Side-chain replacements in a minibinder against glutathione S-transferase

This site on an insect (Endopterygota) glutathione S-transferase poses a problem of mixed chemistry. Aromatic rings, leucines and prolines lie among charged side chains and exposed backbone, so a binder has to cover nonpolar surface while compensating polar groups for the water they lose. All structures and binding outcomes here come from computational prediction, and none is measured.

Target sequence: MDLYYTPGSAPCSVVLLVAAALDIQLNLKELNLRGGEHLKPEFLKLNPQHTVPTLVDDGFALWESRAISRYLIAKYNNKELYPEDIKTRALIDQRLDFDLGTLYPRFGNFFYPQVFAGEPANQGLYRKIEEALDFFNSFLKGHKYAVGETLTLADLSLVATVSTMEAAGISLDSYPRVQEWFELVKSTTPGYEEANEKNLKKFKAIIKKSKEEL

The starting design, a helical minibinder of 91 residues: MSKAEKFFKKMDEVINEEVGVTNESPKDKEFRKALYKVLYRFFGQDPEFKFDKDMKKYFAETYRKKKKVFEKKGGKAAKSSAASQIADMYR

Predicted starting complex, target first:
Amino acid sequence: MDLYYTPGSAPCSVVLLVAAALDIQLNLKELNLRGGEHLKPEFLKLNPQHTVPTLVDDGFALWESRAISRYLIAKYNNKELYPEDIKTRALIDQRLDFDLGTLYPRFGNFFYPQVFAGEPANQGLYRKIEEALDFFNSFLKGHKYAVGETLTLADLSLVATVSTMEAAGISLDSYPRVQEWFELVKSTTPGYEEANEKNLKKFKAIIKKSKEEL
Amino acid sequence: MSKAEKFFKKMDEVINEEVGVTNESPKDKEFRKALYKVLYRFFGQDPEFKFDKDMKKYFAETYRKKKKVFEKKGGKAAKSSAASQIADMYR
């Protein structure tokens, strides 16, 4: 299976973390987004939205990191990351939708205009991030993990987002349950260092280079 | 000429050729420069980047979309919209 990806992308890290937790190897195909490789006809044939990550499994093209993740978990018959219990699965989906619709996009709306367009920090957009982290901190009350007491896909999606936010300089000091959860997930996620920390180092280098060019 | 100035000149050629801009005001020229800065910051510094057919098409389409945002909501909104479009590539 081929995974088209770019280092430092939180959505790509979700799939890499899932692959590590499943103990599977993907054929990693790095796209140079700054060189426009994702905008070329050969990639647009696979994914007309021209986004990463994109999976290709024997001609089956699939994008959206959380859809790819569910596909891999089902294909490799894993019952732990995305259990079949209807209520547990609904809660995992609720956290995945929170990450997709609230936490990650609020970070992105604040951060990416600064990095890619040189815009000044927008305090109103930062306050939306703070509200999202407050929500997540409250969701963790009474739970070790994002959903209950065991590691699931919800944790893998959220840890990719939270680690990217921390690498970008977003403070977690005001969210003690998020901090405790973050350390737990980093220490208990199989292959976390290889799957995520290497990509975060590249992300930090991109941020540093962006600031120097200002 | 600096690397940025070379990129901006080539962008003018692309937009004039692919879009056919006429009757450009001083504010329209300021919009154009602001857009070029966003695109240069992301694409123009990469050593593998080229103004090939596909990139020219992408830039022309981006110009058309962000010009509409500029005309409806002003230059700050258009610049932010361009930055968000680039950010969406990381989904």
């Amino acid at each position: 299976m081929d995974l088209y990806y770019t280092p430092g992308s939180a959505p790509c890290s979700v799939v890499l973390l899932v692959a590590a937790a499943l103990d599977i190897q993907l054929n990693l195909k790095e796209l140079n987004l700054r060189g426009g490789e994702h905008l070329k006809p050969e990639f647009l044939k696979l994914n007309p939205q021209h986004t990463v990550p994109t999976l290709v499994d024997d001609g089956f093209a699939l994008w959206e990191s959380r859809a790819i993740s569910r596909y891999l978990i089902a294909k490799y018959n894993n019952k732990e990351l995305y259990p079949e219990d209807i209520k547990t699965r609904a809660l995992i989906d609720q956290r995945l939708d929170f990450d997709l619709g609230t936490l990650y996009p609020r970070f992105g709306n604040f951060f990416y205009p600064q990095v890619f367009a040189g815009e000044p920090a927008n305090q109103g957009l930062y306050r939306k991030i703070e509200e999202a982290l407050d929500f997540f901190n409250s969701f963790l009350k009474g739970h070790k993990y994002a959903v209950g007491e065991t590691l699931t896909l919800a944790d893998l999606s959220l840890v990719a987002t939270v680690s990217t936010m921390e690498a970008a300089g977003i403070s977690l000091d005001s969210y003690p349950r998020v901090q405790e959860w973050f350390e737990l997930v980093k220490s208990t996620t199989p292959g976390y260092e290889e799957a995520n920390e290497k990509n975060l180092k590249k992300f930090k280098a991109i941020i540093k280079k962006s600031k120097e060019e200002l | 000429m600096s690397k940025a100035e070379k990129f901006f000149k080539k962008m003018d050629e692309v937009i004039n050729e692919e879009v056919g801009v006429t009757n450009e005001s001083p504010k329209d020229k300021e919009f154009r420069k602001a857009l070029y800065k966003v695109l240069y910051r992301f694409f123009g510094q990469d050593p593998e980047f080229k103004f090939d057919k596909d990139m020219k098409k992408y830039f022309a389409e981006t110009y058309r979309k962000k010009k509409k945002v500029f005309e409806k909501k002003g230059g700050k909104a258009a610049k932010s919209s361009a930055a968000s479009q680039i950010a969406d590539m990381y989904r």

The first variant is F43Q/Y90I. In the starting design, Phe43 in helix 2 lies against target Arg34 and Leu39, and Tyr90 in the C-terminal tail touches target Thr6, Ser9, Leu33 and Phe116. This variant is predicted to lose much of its affinity. It has no reliably modelled binding position. Removing both rings probably costs too much buried surface, though their shares cannot be separated. The starting design remains the running best.

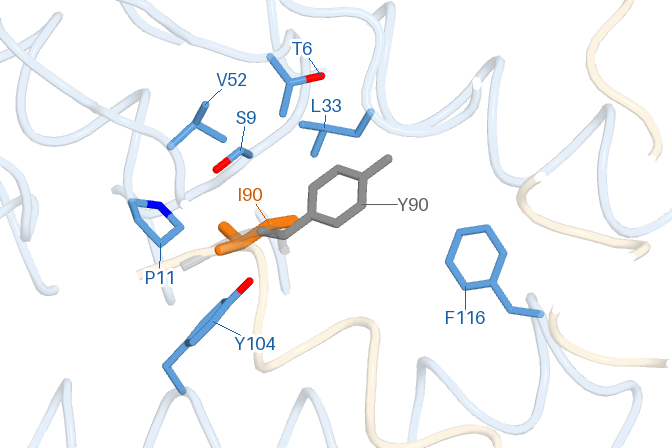
Y90I near target Thr6, Ser9, Leu33 and Phe116, with the old side chain gray, the new one orange and target residues blue. These views use one predicted model apiece and draw its polar contacts as dashes; some don't hold up in repeat predictions, and the text doesn't count them.

S25D changes a binder loop serine that has no lasting contact with the target. Here the prediction is that the variant binds better, and it becomes the running best. Asp25 makes no steady contact either, so the interface does not explain the gain.

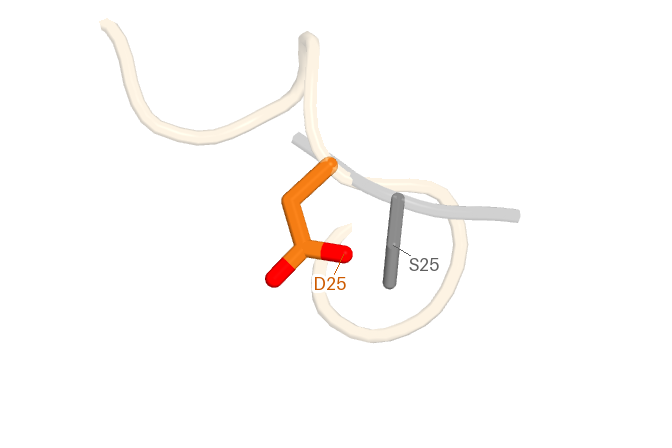
S25D, with no target residue close enough to be drawn.

Next is R41E/E48A. Binder Arg41, in helix 2, touches target Phe116 and Ala117, pairs with Glu213 and hydrogen-bonds to the backbone of Val115 and Ser210, while its own backbone bonds to target Arg34. Binder Glu48, in a loop, hydrogen-bonds to target Asn32. With R41E/E48A installed, the design is expected to prove an inferior binder. Glu41 keeps the backbone bond but brings negative charge near target Glu213, and Ala48 only grazes target Asn32 and Gly35. Repulsion and lost hydrogen bonds may both contribute.

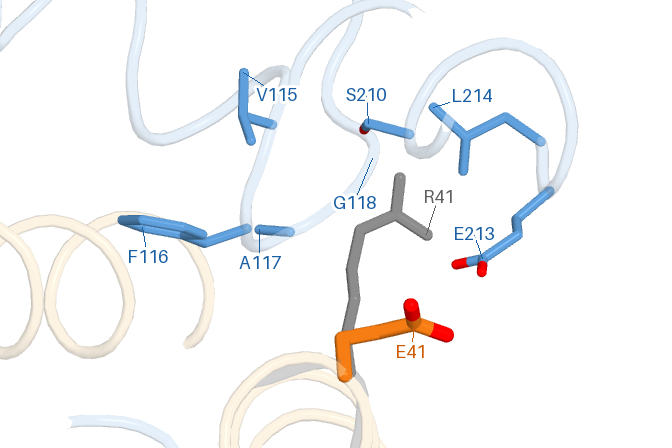
R41E near target Val115, Phe116, Ser210 and Glu213.

V38Y/F42I alters helix 2, where Val38 touches target Ala117, and Phe42 sits against target Leu33, Arg34 and Phe116 with a backbone hydrogen bond to Arg34. The variant shows a large loss of predicted affinity. No dependable complex emerges, so crowding by Tyr38 and a gap left by the missing phenyl ring are only possibilities.

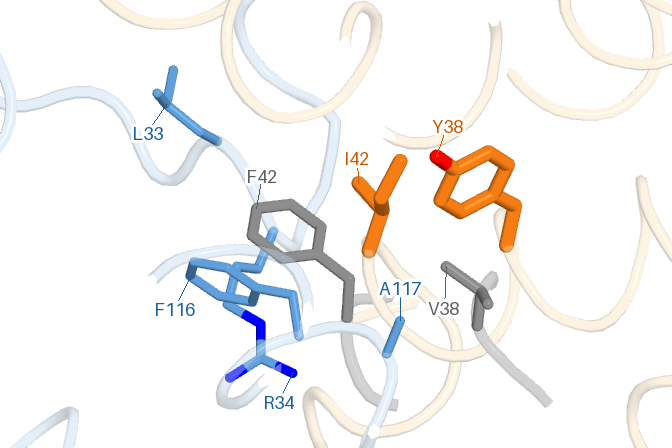
V38Y/F42I near target Leu33, Arg34, Phe116 and Ala117.

R91Y replaces the binder's last residue. Arg91 rests on target Thr51, forms a salt bridge with Glu64, and uses its backbone to hydrogen-bond with target Val52 and Ser65. As modelled, this variant binds the target far worse. Tyr91 lies against target Tyr104 and Tyr112 instead, which suggests that aromatic packing there cannot make up for the arginine's polar anchoring.

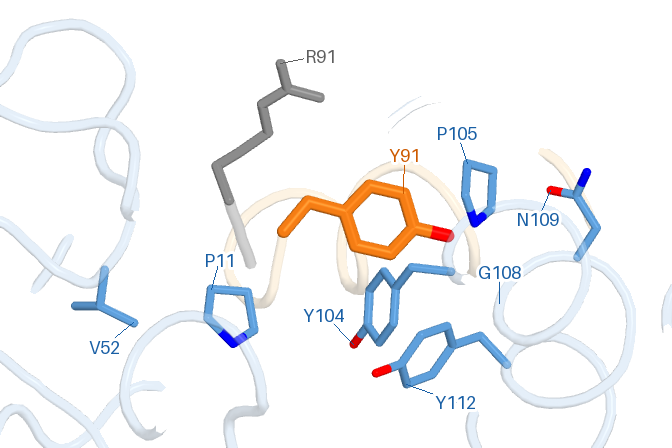
R91Y near target Val52, Tyr104 and Tyr112.

R41P/Y90K changes both helix 2 and the tail. Arg41 reaches target Arg34, Val115 to Ala117, Ser210 and Glu213, while Tyr90 nestles among target Thr6, Ser9, Pro11, Leu33, Val52, Tyr112 and Phe116. With this pair installed, the binder is predicted to be greatly inferior. It cannot be placed on the target with confidence. Proline may disrupt the helix, and lysine may be a poor fit for a largely nonpolar pocket.

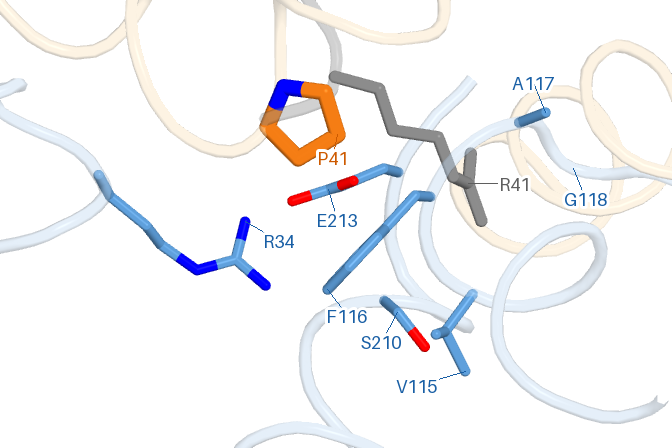
R41P laid onto the earlier design's pose, near target Arg34, Phe116 and Glu213.

F42H puts an imidazole in place of the binder's phenyl ring between target Leu33, Arg34 and Phe116. Computed affinity falls sharply. His42 keeps the same neighbours, although the binder's tail loses contacts, including the backbone bond from Met89 to target Val52. The likely lesson is that this spot needs a nonpolar ring, and a smaller, polar one touching the same residues is no substitute.

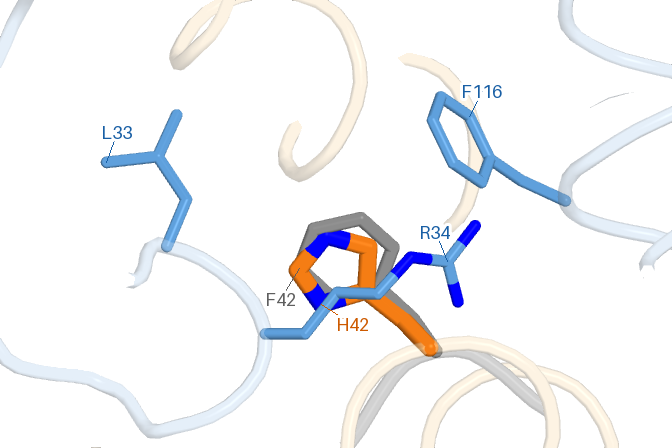
F42H near target Leu33, Arg34 and Phe116.

M55Y replaces a methionine in binder helix 3 that leans on target Leu39. The prediction here is much weaker binding. No trustworthy arrangement is available to inspect, but a rigid, bulky ring may not fit where the flexible methionine does.

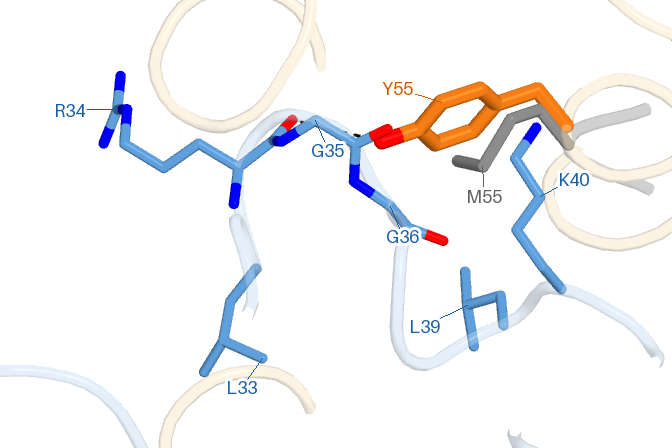
M55Y near target Gly35, Gly36, Leu39 and Lys40.

S80I changes a serine in binder helix 4 that touches target Pro113. With S80I installed, the design is expected to prove a superior binder. Ile80 touches the same proline, and its branched hydrocarbon probably covers that ring better than a hydroxyl does. The gain comes even though binder Arg41 loses its bond to target Ser210. The running best now carries S25D/S80I.

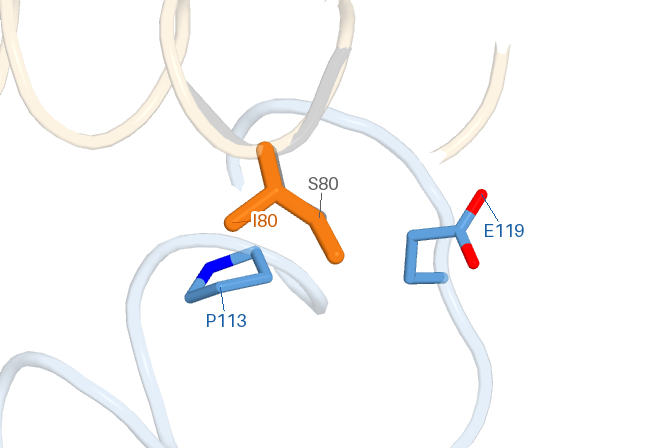
S80I near target Pro113 and Glu119.

A83Y lies a turn further along helix 4, where Ala83 just brushes target Tyr112, Pro113, Phe116 and Ala117. The variant is predicted to lose a great deal of affinity. Tyr83 reaches target Pro113 and Ala117, but binder Ile80 and Val38 lose their respective contacts with those residues. The large ring seems to wedge apart surfaces that alanine allows to meet.

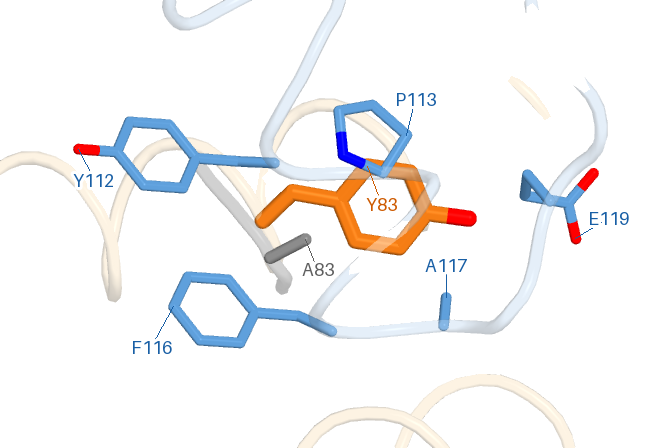
A83Y near target Tyr112, Pro113, Phe116 and Ala117.

F42I/D46K replaces the binder ring lying on target Leu33, Arg34 and Phe116, along with a loop aspartate that hydrogen-bonds to target Asn32 and touches Arg34. As computed, this variant binds far worse. Ile42 retains only a backbone bond to Arg34. Lys46 gains a salt bridge with target Glu213 but sits near the target's positive Arg34 and Lys209. Lost packing and repulsion are both plausible causes.

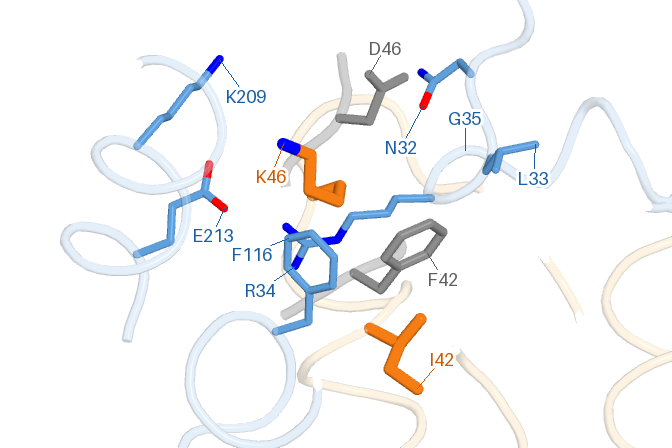
F42I/D46K near target Asn32, Arg34, Phe116, Lys209 and Glu213.

In Y58F/R91H, the old residues are Tyr58 in helix 3, which touches target Leu39, and Arg91, which engages target Thr51, Val52, Glu64 and Ser65. With both replacements installed, the binder is predicted to be inferior. Phe58 still touches Leu39, whereas His91 keeps only the backbone bond to Val52. That points toward position 91, although Y58F is not tested alone.

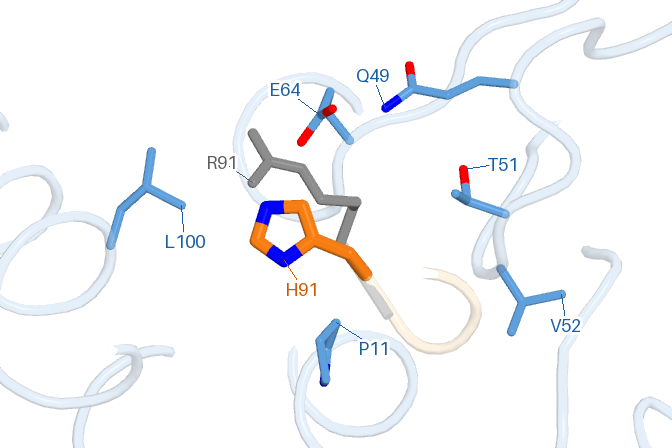
R91H near target Gln49, Thr51, Val52 and Glu64.

K37Y/A87L replaces a helix 2 lysine with no consistent target partner and a helix 4 alanine that touches target Tyr112. The variant roughly keeps its predicted affinity and is not carried forward. Tyr37 meets target Ala117, Gly118 and Leu214, and Leu87 meets target Tyr104, Gly108 and Tyr112. Added contact brings no clear benefit here, perhaps because losses elsewhere offset it.

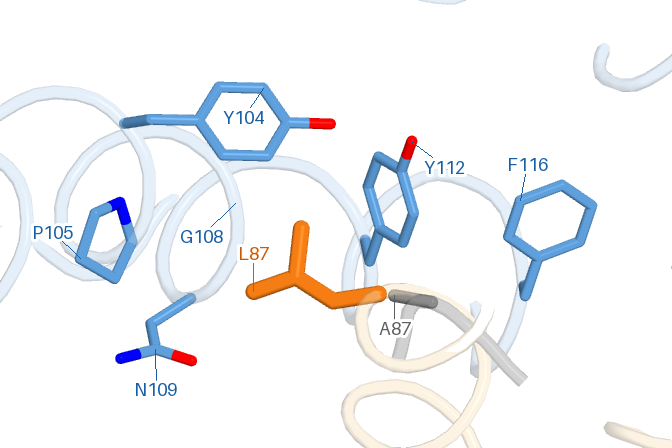
A87L near target Tyr104, Gly108 and Tyr112.

S84L/A87F stays within helix 4, where Ser84 makes no regular contact and Ala87 touches target Tyr112. The prediction is that this variant binds better. Leu84 settles on target Pro113, and Phe87 spreads over target Tyr104, Pro105, Gly108 and Tyr112. Glycine leaves room on a helix surface that a flat ring may fill well, but either replacement could supply the gain. Both join the running best.

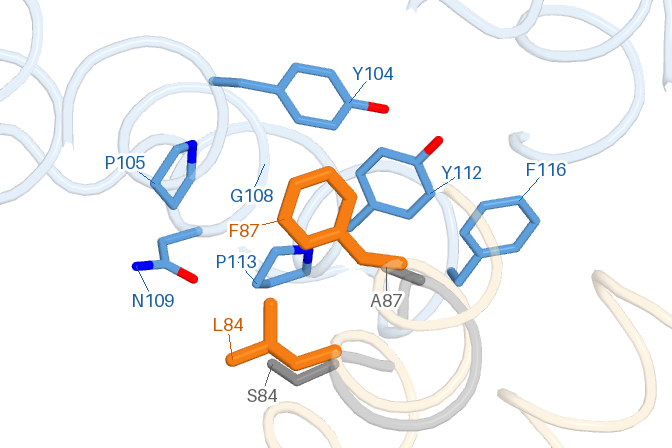
S84L/A87F near target Tyr104, Pro105, Gly108, Tyr112 and Pro113.

R41M returns to binder Arg41, which in the running best touches target Phe116 and bonds through its backbone to target Arg34. With R41M installed, the design is expected to prove a roughly equivalent binder, and arginine stays. Met41 preserves both interactions and also touches target Glu213 and Leu214. In this background, a long, flexible side chain appears sufficient without a positive charge.

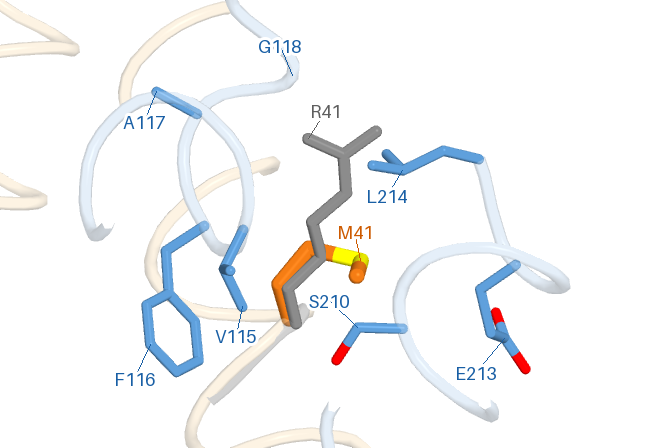
R41M near target Phe116, Glu213 and Leu214.

K37I/F43S changes helix 2, where Lys37 now touches target Leu214 and Phe43 lies along target Arg34. The variant loses predicted affinity. Ile37 keeps the leucine contact, but Ser43 scarcely reaches Arg34, and binder Asp46 lets go of target Asn32 and Arg34. Loss of the ring is the likelier cause, though the pair does not isolate it.

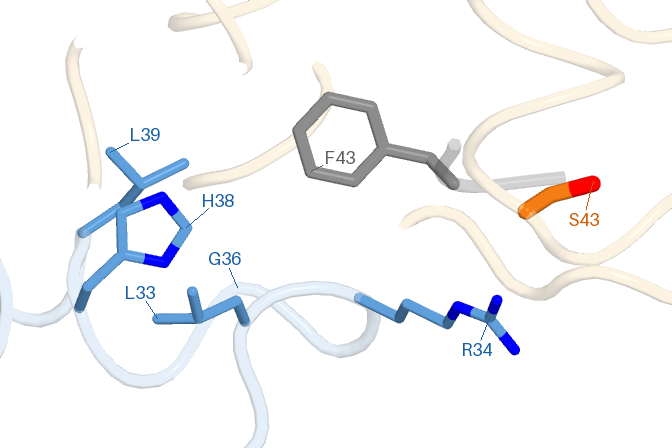
F43S near target Leu33, Arg34, His38 and Leu39.

F87Y/R91N adds a hydroxyl to the binder ring covering target Tyr104, Pro105, Gly108 and Tyr112, and replaces the arginine paired with target Glu64. As modelled, this variant binds far worse. Tyr87 gains a hydrogen bond to the backbone of Tyr104 but leaves Pro105. Asn91 keeps the backbone bonds to target Val52 and Ser65 while losing Thr51 and Glu64. The missing salt bridge is common to every replacement tried at position 91, although the new hydroxyl may also carry a cost.

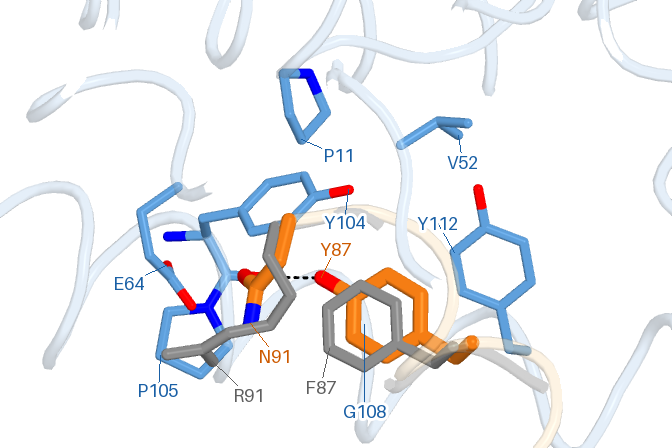
F87Y/R91N near target Val52, Glu64, Tyr104 and Tyr112.

The best design overall is S25D/S80I/S84L/A87F. It is predicted to bind far better than the starting design, and its interface is modelled with confidence.

Final sequence: MSKAEKFFKKMDEVINEEVGVTNEDPKDKEFRKALYKVLYRFFGQDPEFKFDKDMKKYFAETYRKKKKVFEKKGGKAAKISAALQIFDMYR

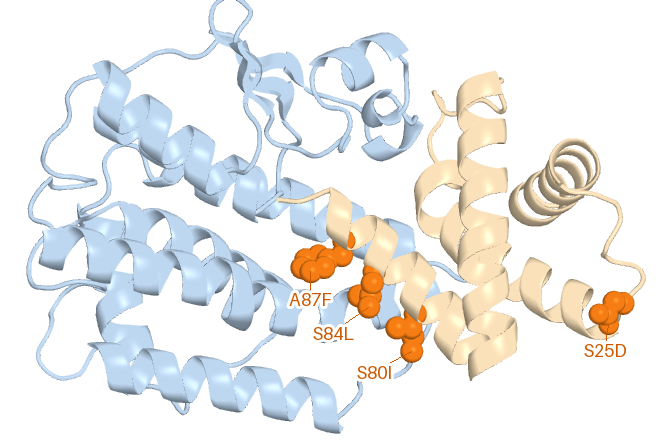
The whole final complex, with the target pale blue, the binder pale orange and the side chains that differ from the start as orange spheres.

The predictions favor a binder that covers this target's nonpolar patches with closely fitting hydrophobic side chains. The clearest cases are binder Phe42 against target Leu33, Arg34 and Phe116, and binder Ile80 on target Pro113. Paired replacements also support Leu84 and Phe87 along the target surface from Tyr104 to Pro113, and the binder's rings at positions 43 and 90. Among polar residues, the predictions favor a terminal Arg91 that reaches target Glu64 and, for reasons the contacts do not show, Asp25 in the binder's loop. Binder position 41 accepts either arginine or methionine.

The predictions disfavor tyrosine in place of the binder's small Ala83 or flexible Met55, a polar ring at position 42, and giving up the terminal salt bridge. With less certainty, they also argue against a negative charge at binder position 41, near target Glu213, and a positive one at position 46, near target Arg34 and Lys209.